User: What chemical problem does this site on a clostridial HTH luxR-type domain-containing protein pose for a minibinder?

Expert: It mixes greasy patches with polar groups and a cluster of positive charges, so a binder must cover hydrocarbon without stranding hydrogen-bonding partners. Every structure and outcome here is computed, not measured.

User: Here is the target: MIWNYALEEIISGHADEGEQFVCVACGRCFEKGRIYELDGELFDAWGAVRQHVLREHGSMAEFLVDREPGVIGVTEVQRQILKLILEGKSDKEISAAAGIALSTVRNHRFNLREKEKQAKMFLALMGALERETKRGIGKSDTGSIEEVPASAAMVDARFNITDQETEKTLAAYLDENGAIRQFPARAKKKIIVMKEVIKNFKKDAVYTETEVNRILKRIYEEDYPSLRRALIEYGFMERTADGSVYRVRE

And the starting two-helix binder: MSRYELAIQLFFLNNEKQNLKEEIMDLKEKIKTASPEKRKSLKAKLEDAKEELADTRESIRRVIAELRQ

The predicted pose of the binder on its target:
Amino acid sequence: MIWNYALEEIISGHADEGEQFVCVACGRCFEKGRIYELDGELFDAWGAVRQHVLREHGSMAEFLVDREPGVIGVTEVQRQILKLILEGKSDKEISAAAGIALSTVRNHRFNLREKEKQAKMFLALMGALERETKRGIGKSDTGSIEEVPASAAMVDARFNITDQETEKTLAAYLDENGAIRQFPARAKKKIIVMKEVIKNFKKDAVYTETEVNRILKRIYEEDYPSLRRALIEYGFMERTADGSVYRVRE
Amino acid sequence: MSRYELAIQLFFLNNEKQNLKEEIMDLKEKIKTASPEKRKSLKAKLEDAKEELADTRESIRRVIAELRQ
């Protein structure tokens, strides 16, 4: 999952894994010592992974801004603003395109900067806490030293979801056969629905994309590709970089 | 849940609360200038966002109460 990489690796789009570079967006590997041909040009592994990110993902900024709402944690309006900034649009052009006042665009820019500051302080807090627990808790503490859950499980744990909220959402968004009437727009409701959808897959099984599509078509024929993407991005399923193998993430 | 897991959950719930507050403000602004046809849909979205904000606030209260134990 992308959030297992270091911040600078996520920003650059690649990680050095010793014998290879890995694209952090899709997991494609580029072996050091192999020559790659892209668009008629030859690249070593480092050049190839960088070109791969540009060709397949545009840029890491474009890739990240296009993630599901629950992954990045900005409002839909803010996501639209960020996309327009990436396109080089002025505040005036953003105001017109998003249908909001110019002052509102500027307020969202301010709020995004505040969100960045809060996130930075949270990262610093978590890093400092990790150092302290390794020194004070691991050896001298009789409690568990494994405090952080597995990265994939974090997505559904973000939203203290009650049984009542689950029942209400499933009644609203699923029919009596477990098919999706309409895929929710909100991340919290998407997570609730996807927790039910994933039960259609065996935890120990491996699937092809065709097999995944067959199962998801029965659940949400109208737009099963969006459901499949969400299952991957929220960490309910994982896949190989070439999309040949899918499995339930535990 | 461990206290560490609760702290992480609280961080994300506070972010969701802020996002819902901002969404509500954006929806109120859009309603002021919307056509009658669009206004009905926007008002429904506004009520949904208000309900979700209330649910999120309750979730935050539960997490804080658990941390105090």

Each round makes substitutions in the reference, the best binder so far. First come E22L, D26I and E52Y. E22 hydrogen-bonds to target Q78 and N111, D26 to H108, and E52 pairs with K188. Does this variant bind less well?

Expert: Yes, far less well in the prediction. No reliable placement emerges, so the contacts cannot show which substitution is responsible.

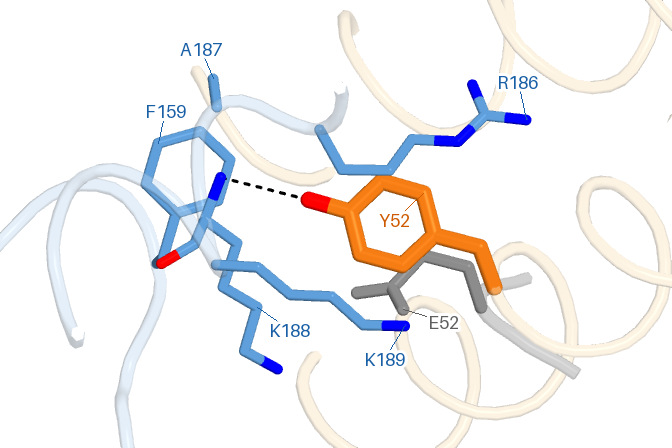
E52Y near target R186, K188 and K189, with old side chains gray, new ones orange and target residues blue. These views use one predicted model apiece and draw its polar contacts as dashes; the text counts only contacts that most of the models share.

User: Does E22M alone, replacing that same hydrogen-bonding glutamate, reduce affinity?

Expert: No, predicted affinity increases, and this becomes the reference. M22 lies against target N107, H108 and N111. Its flexible, uncharged chain probably fits there without the cost of burying a carboxylate.

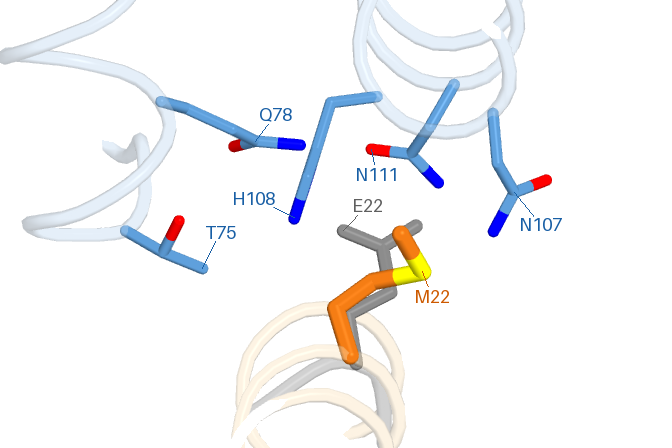
E22M beside target N107, H108 and N111.

User: I8 grazes target F122, N19 hydrogen-bonds to G73 and K115, and M22 covers N111. Would I8Q, N19E and M22P strengthen binding?

Expert: No, predicted binding weakens greatly, leaving no trustworthy pose. Proline may disrupt the first helix, and glutamate cannot donate asparagine's hydrogen bond to the target backbone, but neither is isolated.

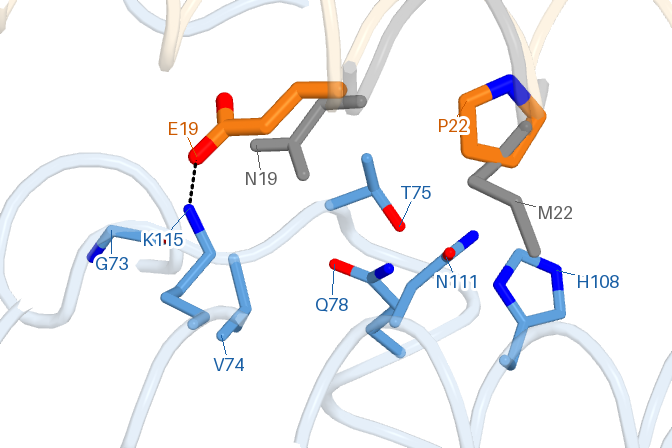
N19E and M22P near target G73, N111 and K115.

User: Next are Y4R, A7L and K30W. Y4 touches target M126 and I137, A7 skims F122, and K30 has no steady partner. Is binding poorer?

Expert: No, it is predicted to improve, and all three carry forward. R4 meets target M126 and V148, L7 still skims F122, and W30 covers V77 and I100. That new hydrophobic contact is a plausible, unseparated contributor.

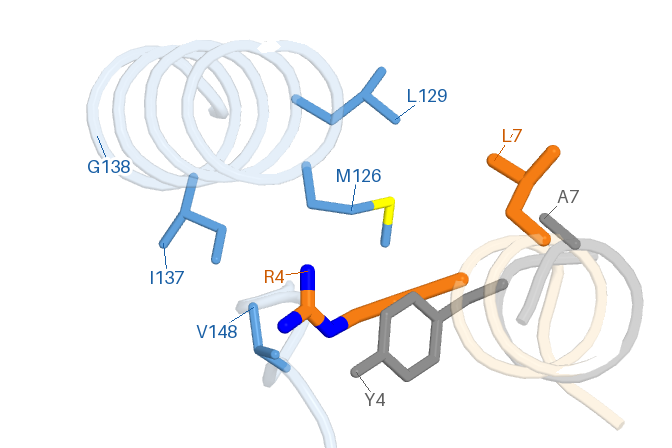
Y4R and A7L near target M126, I137 and V148.

User: D48 forms salt bridges with target R186 and K189. Does D48E reduce affinity?

Expert: No, computed affinity seems steady, so D48 stays. Glutamate keeps both bridges, suggesting either acid's length will serve.

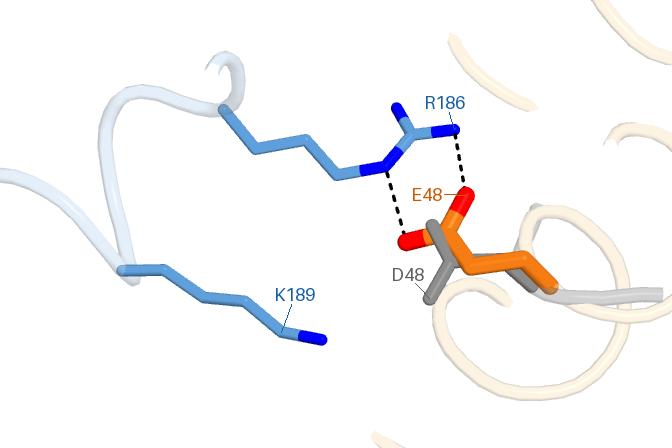
D48E beside target R186 and K189.

User: R4 touches target M126 and V148, E16 touches F159, and M22 lies along N107, H108 and N111. Would R4V, E16M and M22Y strengthen binding?

Expert: No, the model has it weakening. V4 shifts to target I137, while M16 and Y22 keep their partners. Binder E52 loses its bridge to target K188, but the contacts identify no clear culprit.

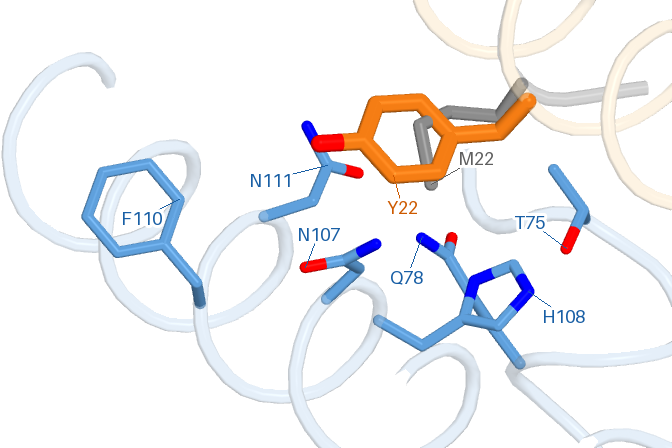
M22Y beside target N107, H108 and N111.

User: What about L7A, I8L and W30K? L7 skims target F122, I8 touches F122 and M126, and W30 covers V77 and I100. Does it bind less well?

Expert: Yes, less well by prediction. A7 still grazes target F122, L8 loses M126, and K30 finds no lasting partner. Reduced hydrophobic coverage is a likely reason, consistent with the gain when L7 and W30 arrived.

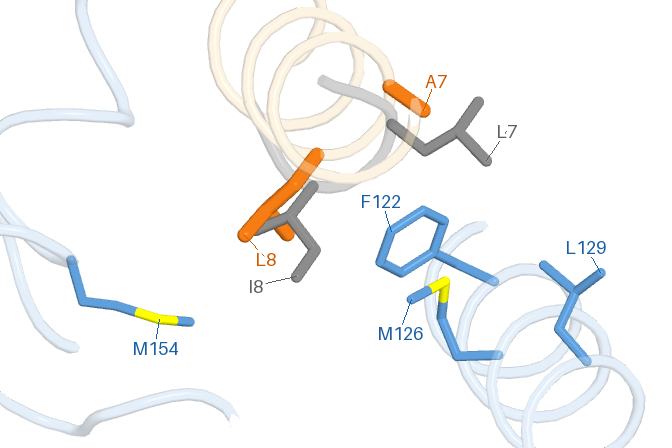
I8L and L7A near target F122 and M126.

User: F12 rests on target R158, loop residue S35 has no steady contact, and E52 engages R186 and K188. Do F12A, S35G and E52D reduce affinity?

Expert: No, modelled affinity rises, making this the reference. A12 still touches target R158, G35 stays unengaged, and D52 bridges R186 and K189. Binder L13 and L20 gain contact with target F159 and R186. Smaller side chains may allow closer seating, though the credit cannot be divided.

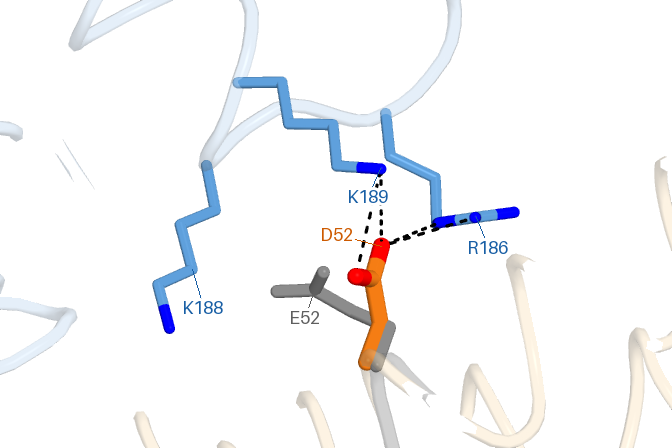
E52D near target R186, K188 and K189.

User: R4 touches target M126, E23 meets T75 and pairs with R186, and E51 pairs with K168. Would R4Q, E23G and E51R strengthen binding?

Expert: No, it is expected to weaken. Q4 keeps target M126, but G23 loses its partners and R51 puts positive charge beside K168. Repulsion and a helix loosened by glycine could both contribute.

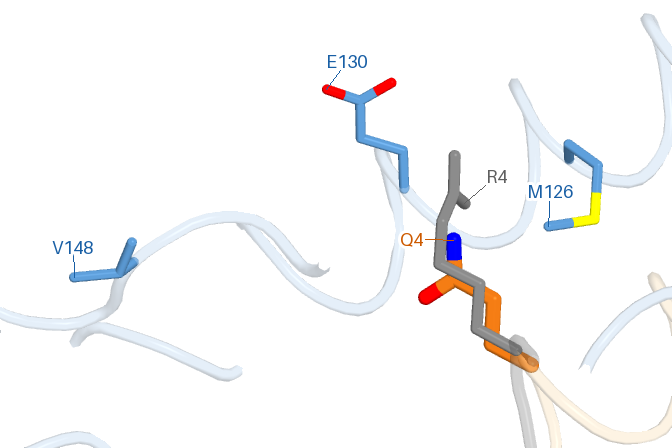
R4Q near target M126, E130 and V148.

User: Now A12Y, L20N and D52H. A12 touches target R158, L20 rests on R186, and D52 bridges R186 and K189. Is binding poorer?

Expert: Yes, the prediction is poorer. Y12 keeps target R158, N20 only brushes R186, and H52 touches it without either salt bridge. A looser hold on this basic patch may explain it.

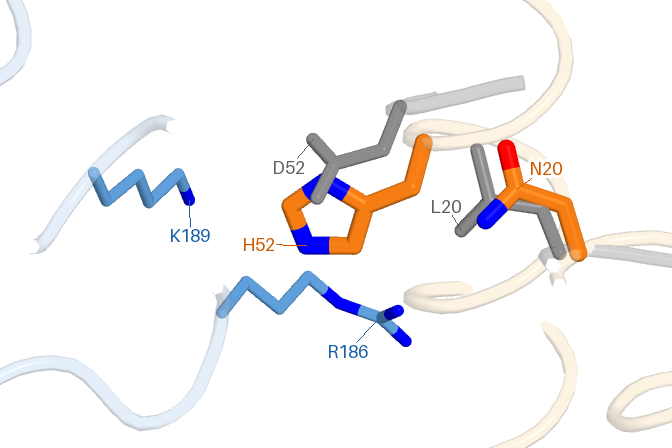
D52H and L20N near target R186 and K189.

User: Do R4K, E23I and E51V reduce affinity? They replace the contact with target M126 and the acids paired with R186 and K168.

Expert: No, predicted affinity holds, and the reference stays. K4 keeps target M126, I23 keeps T75, and V51 grazes K168. Both salt bridges disappear, so they seem dispensable with these replacements.

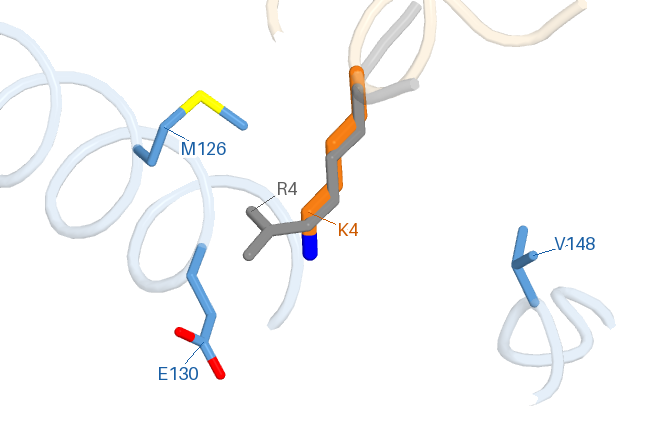
R4K near target M126, E130 and V148.

User: R4 meets target M126, F11 sits against Q118, A119 and F122, and D52 bridges R186 and K189. Would R4Q, F11Y and D52P strengthen binding?

Expert: No, computed binding weakens. Q4 keeps target M126, and Y11 trades Q118 for a hydrogen bond to A119's backbone. P52 loses the bridges and may distort the second helix, a plausible but unisolated cause.

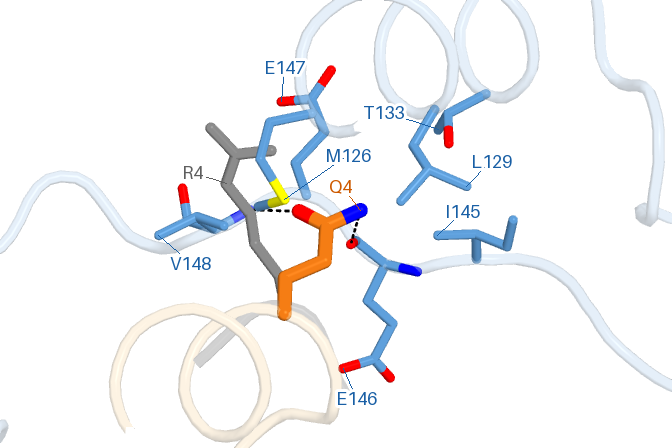
R4Q near target M126, L129 and V148.

User: E5 has no steady partner, I8 touches target F122 and M126, and E51 pairs with K168. Does the E5D, I8R and E51Q variant bind less well?

Expert: No, just as well in the model, so the reference stands. D5 stays unengaged and Q51 merely brushes target K168. R8 keeps F122 and M126, probably through its hydrocarbon stem.

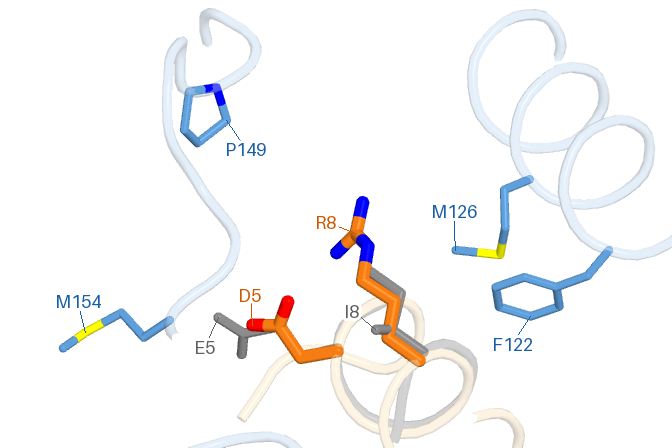
I8R and E5D, with target F122 and M126.

User: D55 sits near a like charge, target E165. Does D55K reduce affinity?

Expert: No, predicted affinity seems unchanged, and D55 stays. K55 touches target E165 without a salt bridge, while binder R62 and V63 lose N160, perhaps offsetting any relief from repulsion.

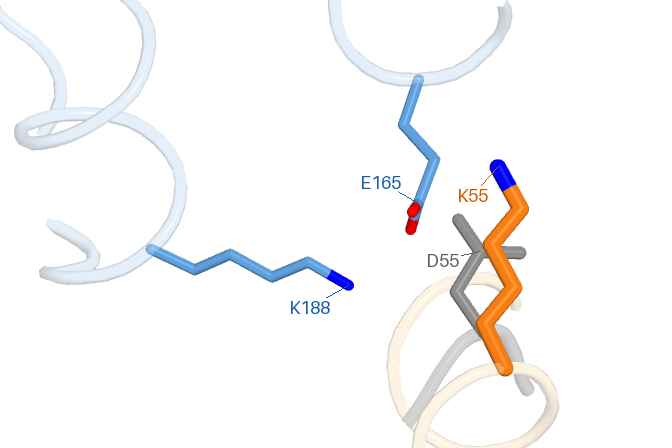
D55K near target E165 and K188.

User: E29 hydrogen-bonds to target A101 and T104, D48 bridges R186 and K189, and V63 touches N160. Would E29L, D48W and V63H strengthen binding?

Expert: No, the predicted binding is weaker. L29 only grazes target T104 and W48 only grazes R186. H63 keeps N160, but binder Q9 loses it. Polar links are probably being surrendered for little packing in return.

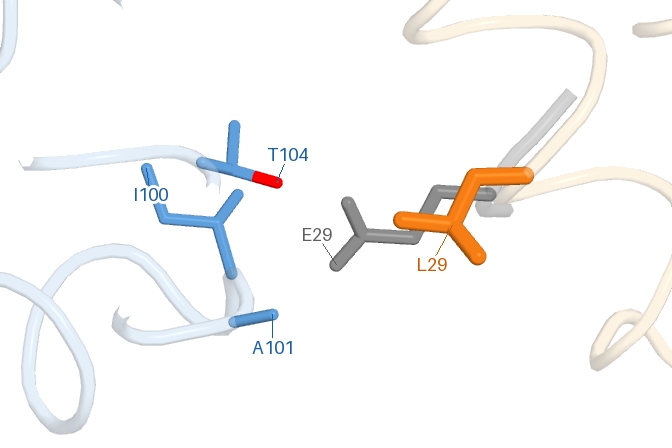
E29L beside target I100, A101 and T104.

User: R61 has no steady target contact. Does the R61K variant bind less well?

Expert: No, about equally well by prediction, so R61 stays. Lysine is also unengaged and keeps the charge, which likely explains the indifference.

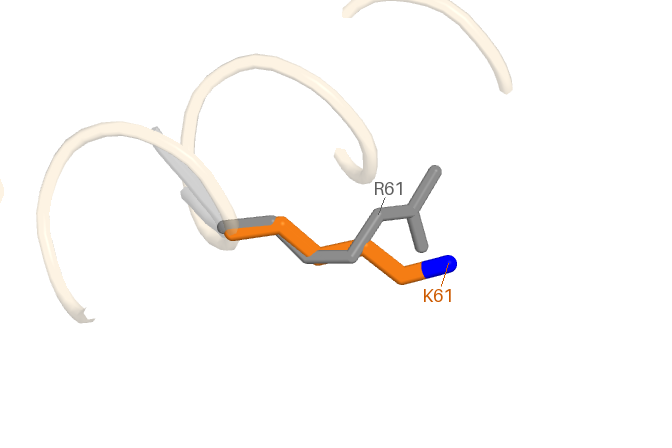
R61K, with no target residue close enough to draw.

User: Which design comes out best?

Expert: The reference from round eight, carrying Y4R, A7L, F12A, E22M, K30W, S35G and E52D. It is predicted to bind far better than the start, with a confidently modelled interface.

Its sequence is: MSRRELLIQLFALNNEKQNLKMEIMDLKEWIKTAGPEKRKSLKAKLEDAKEDLADTRESIRRVIAELRQ

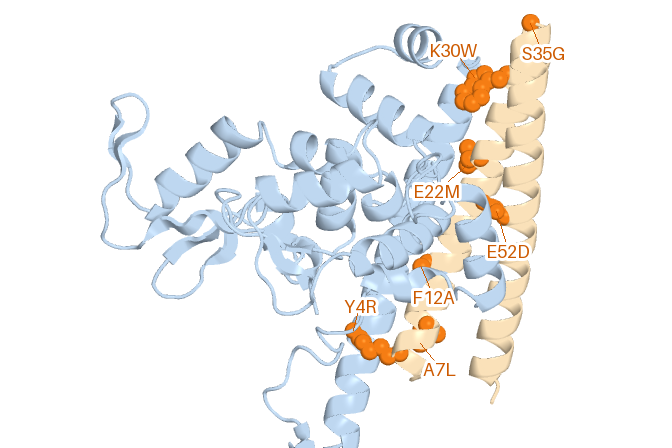
The final complex, with the target pale blue, the binder pale orange and side chains that differ from the start as orange spheres.

User: So what does this target want from a binder?

Expert: The predictions favor a long first helix matched to alternating greasy and polar patches. Methionine at 22, against target N107, H108 and N111, is the only gain isolated. Hydrocarbon at binder positions 7, 8 and 11 suits target F122 and M126, and W30 suits V77 and I100. Small A12 is favored too, though only tested in company.

Between these, the favored designs keep hydrogen bonds from binder Q9 to target N160, N15 and N19 to G73 and K115, D26 to H108, and E29 to A101 and T104. On the second helix, they keep acids at 48 and 52 facing target R186 and K189, whereas the bridges from 23 and 51 appear optional.

From combined substitutions, the predictions suggest avoiding proline or glycine within the helices, positive charge facing target K168, and hydrophobic replacements for binder D26, E29, D48 or D52.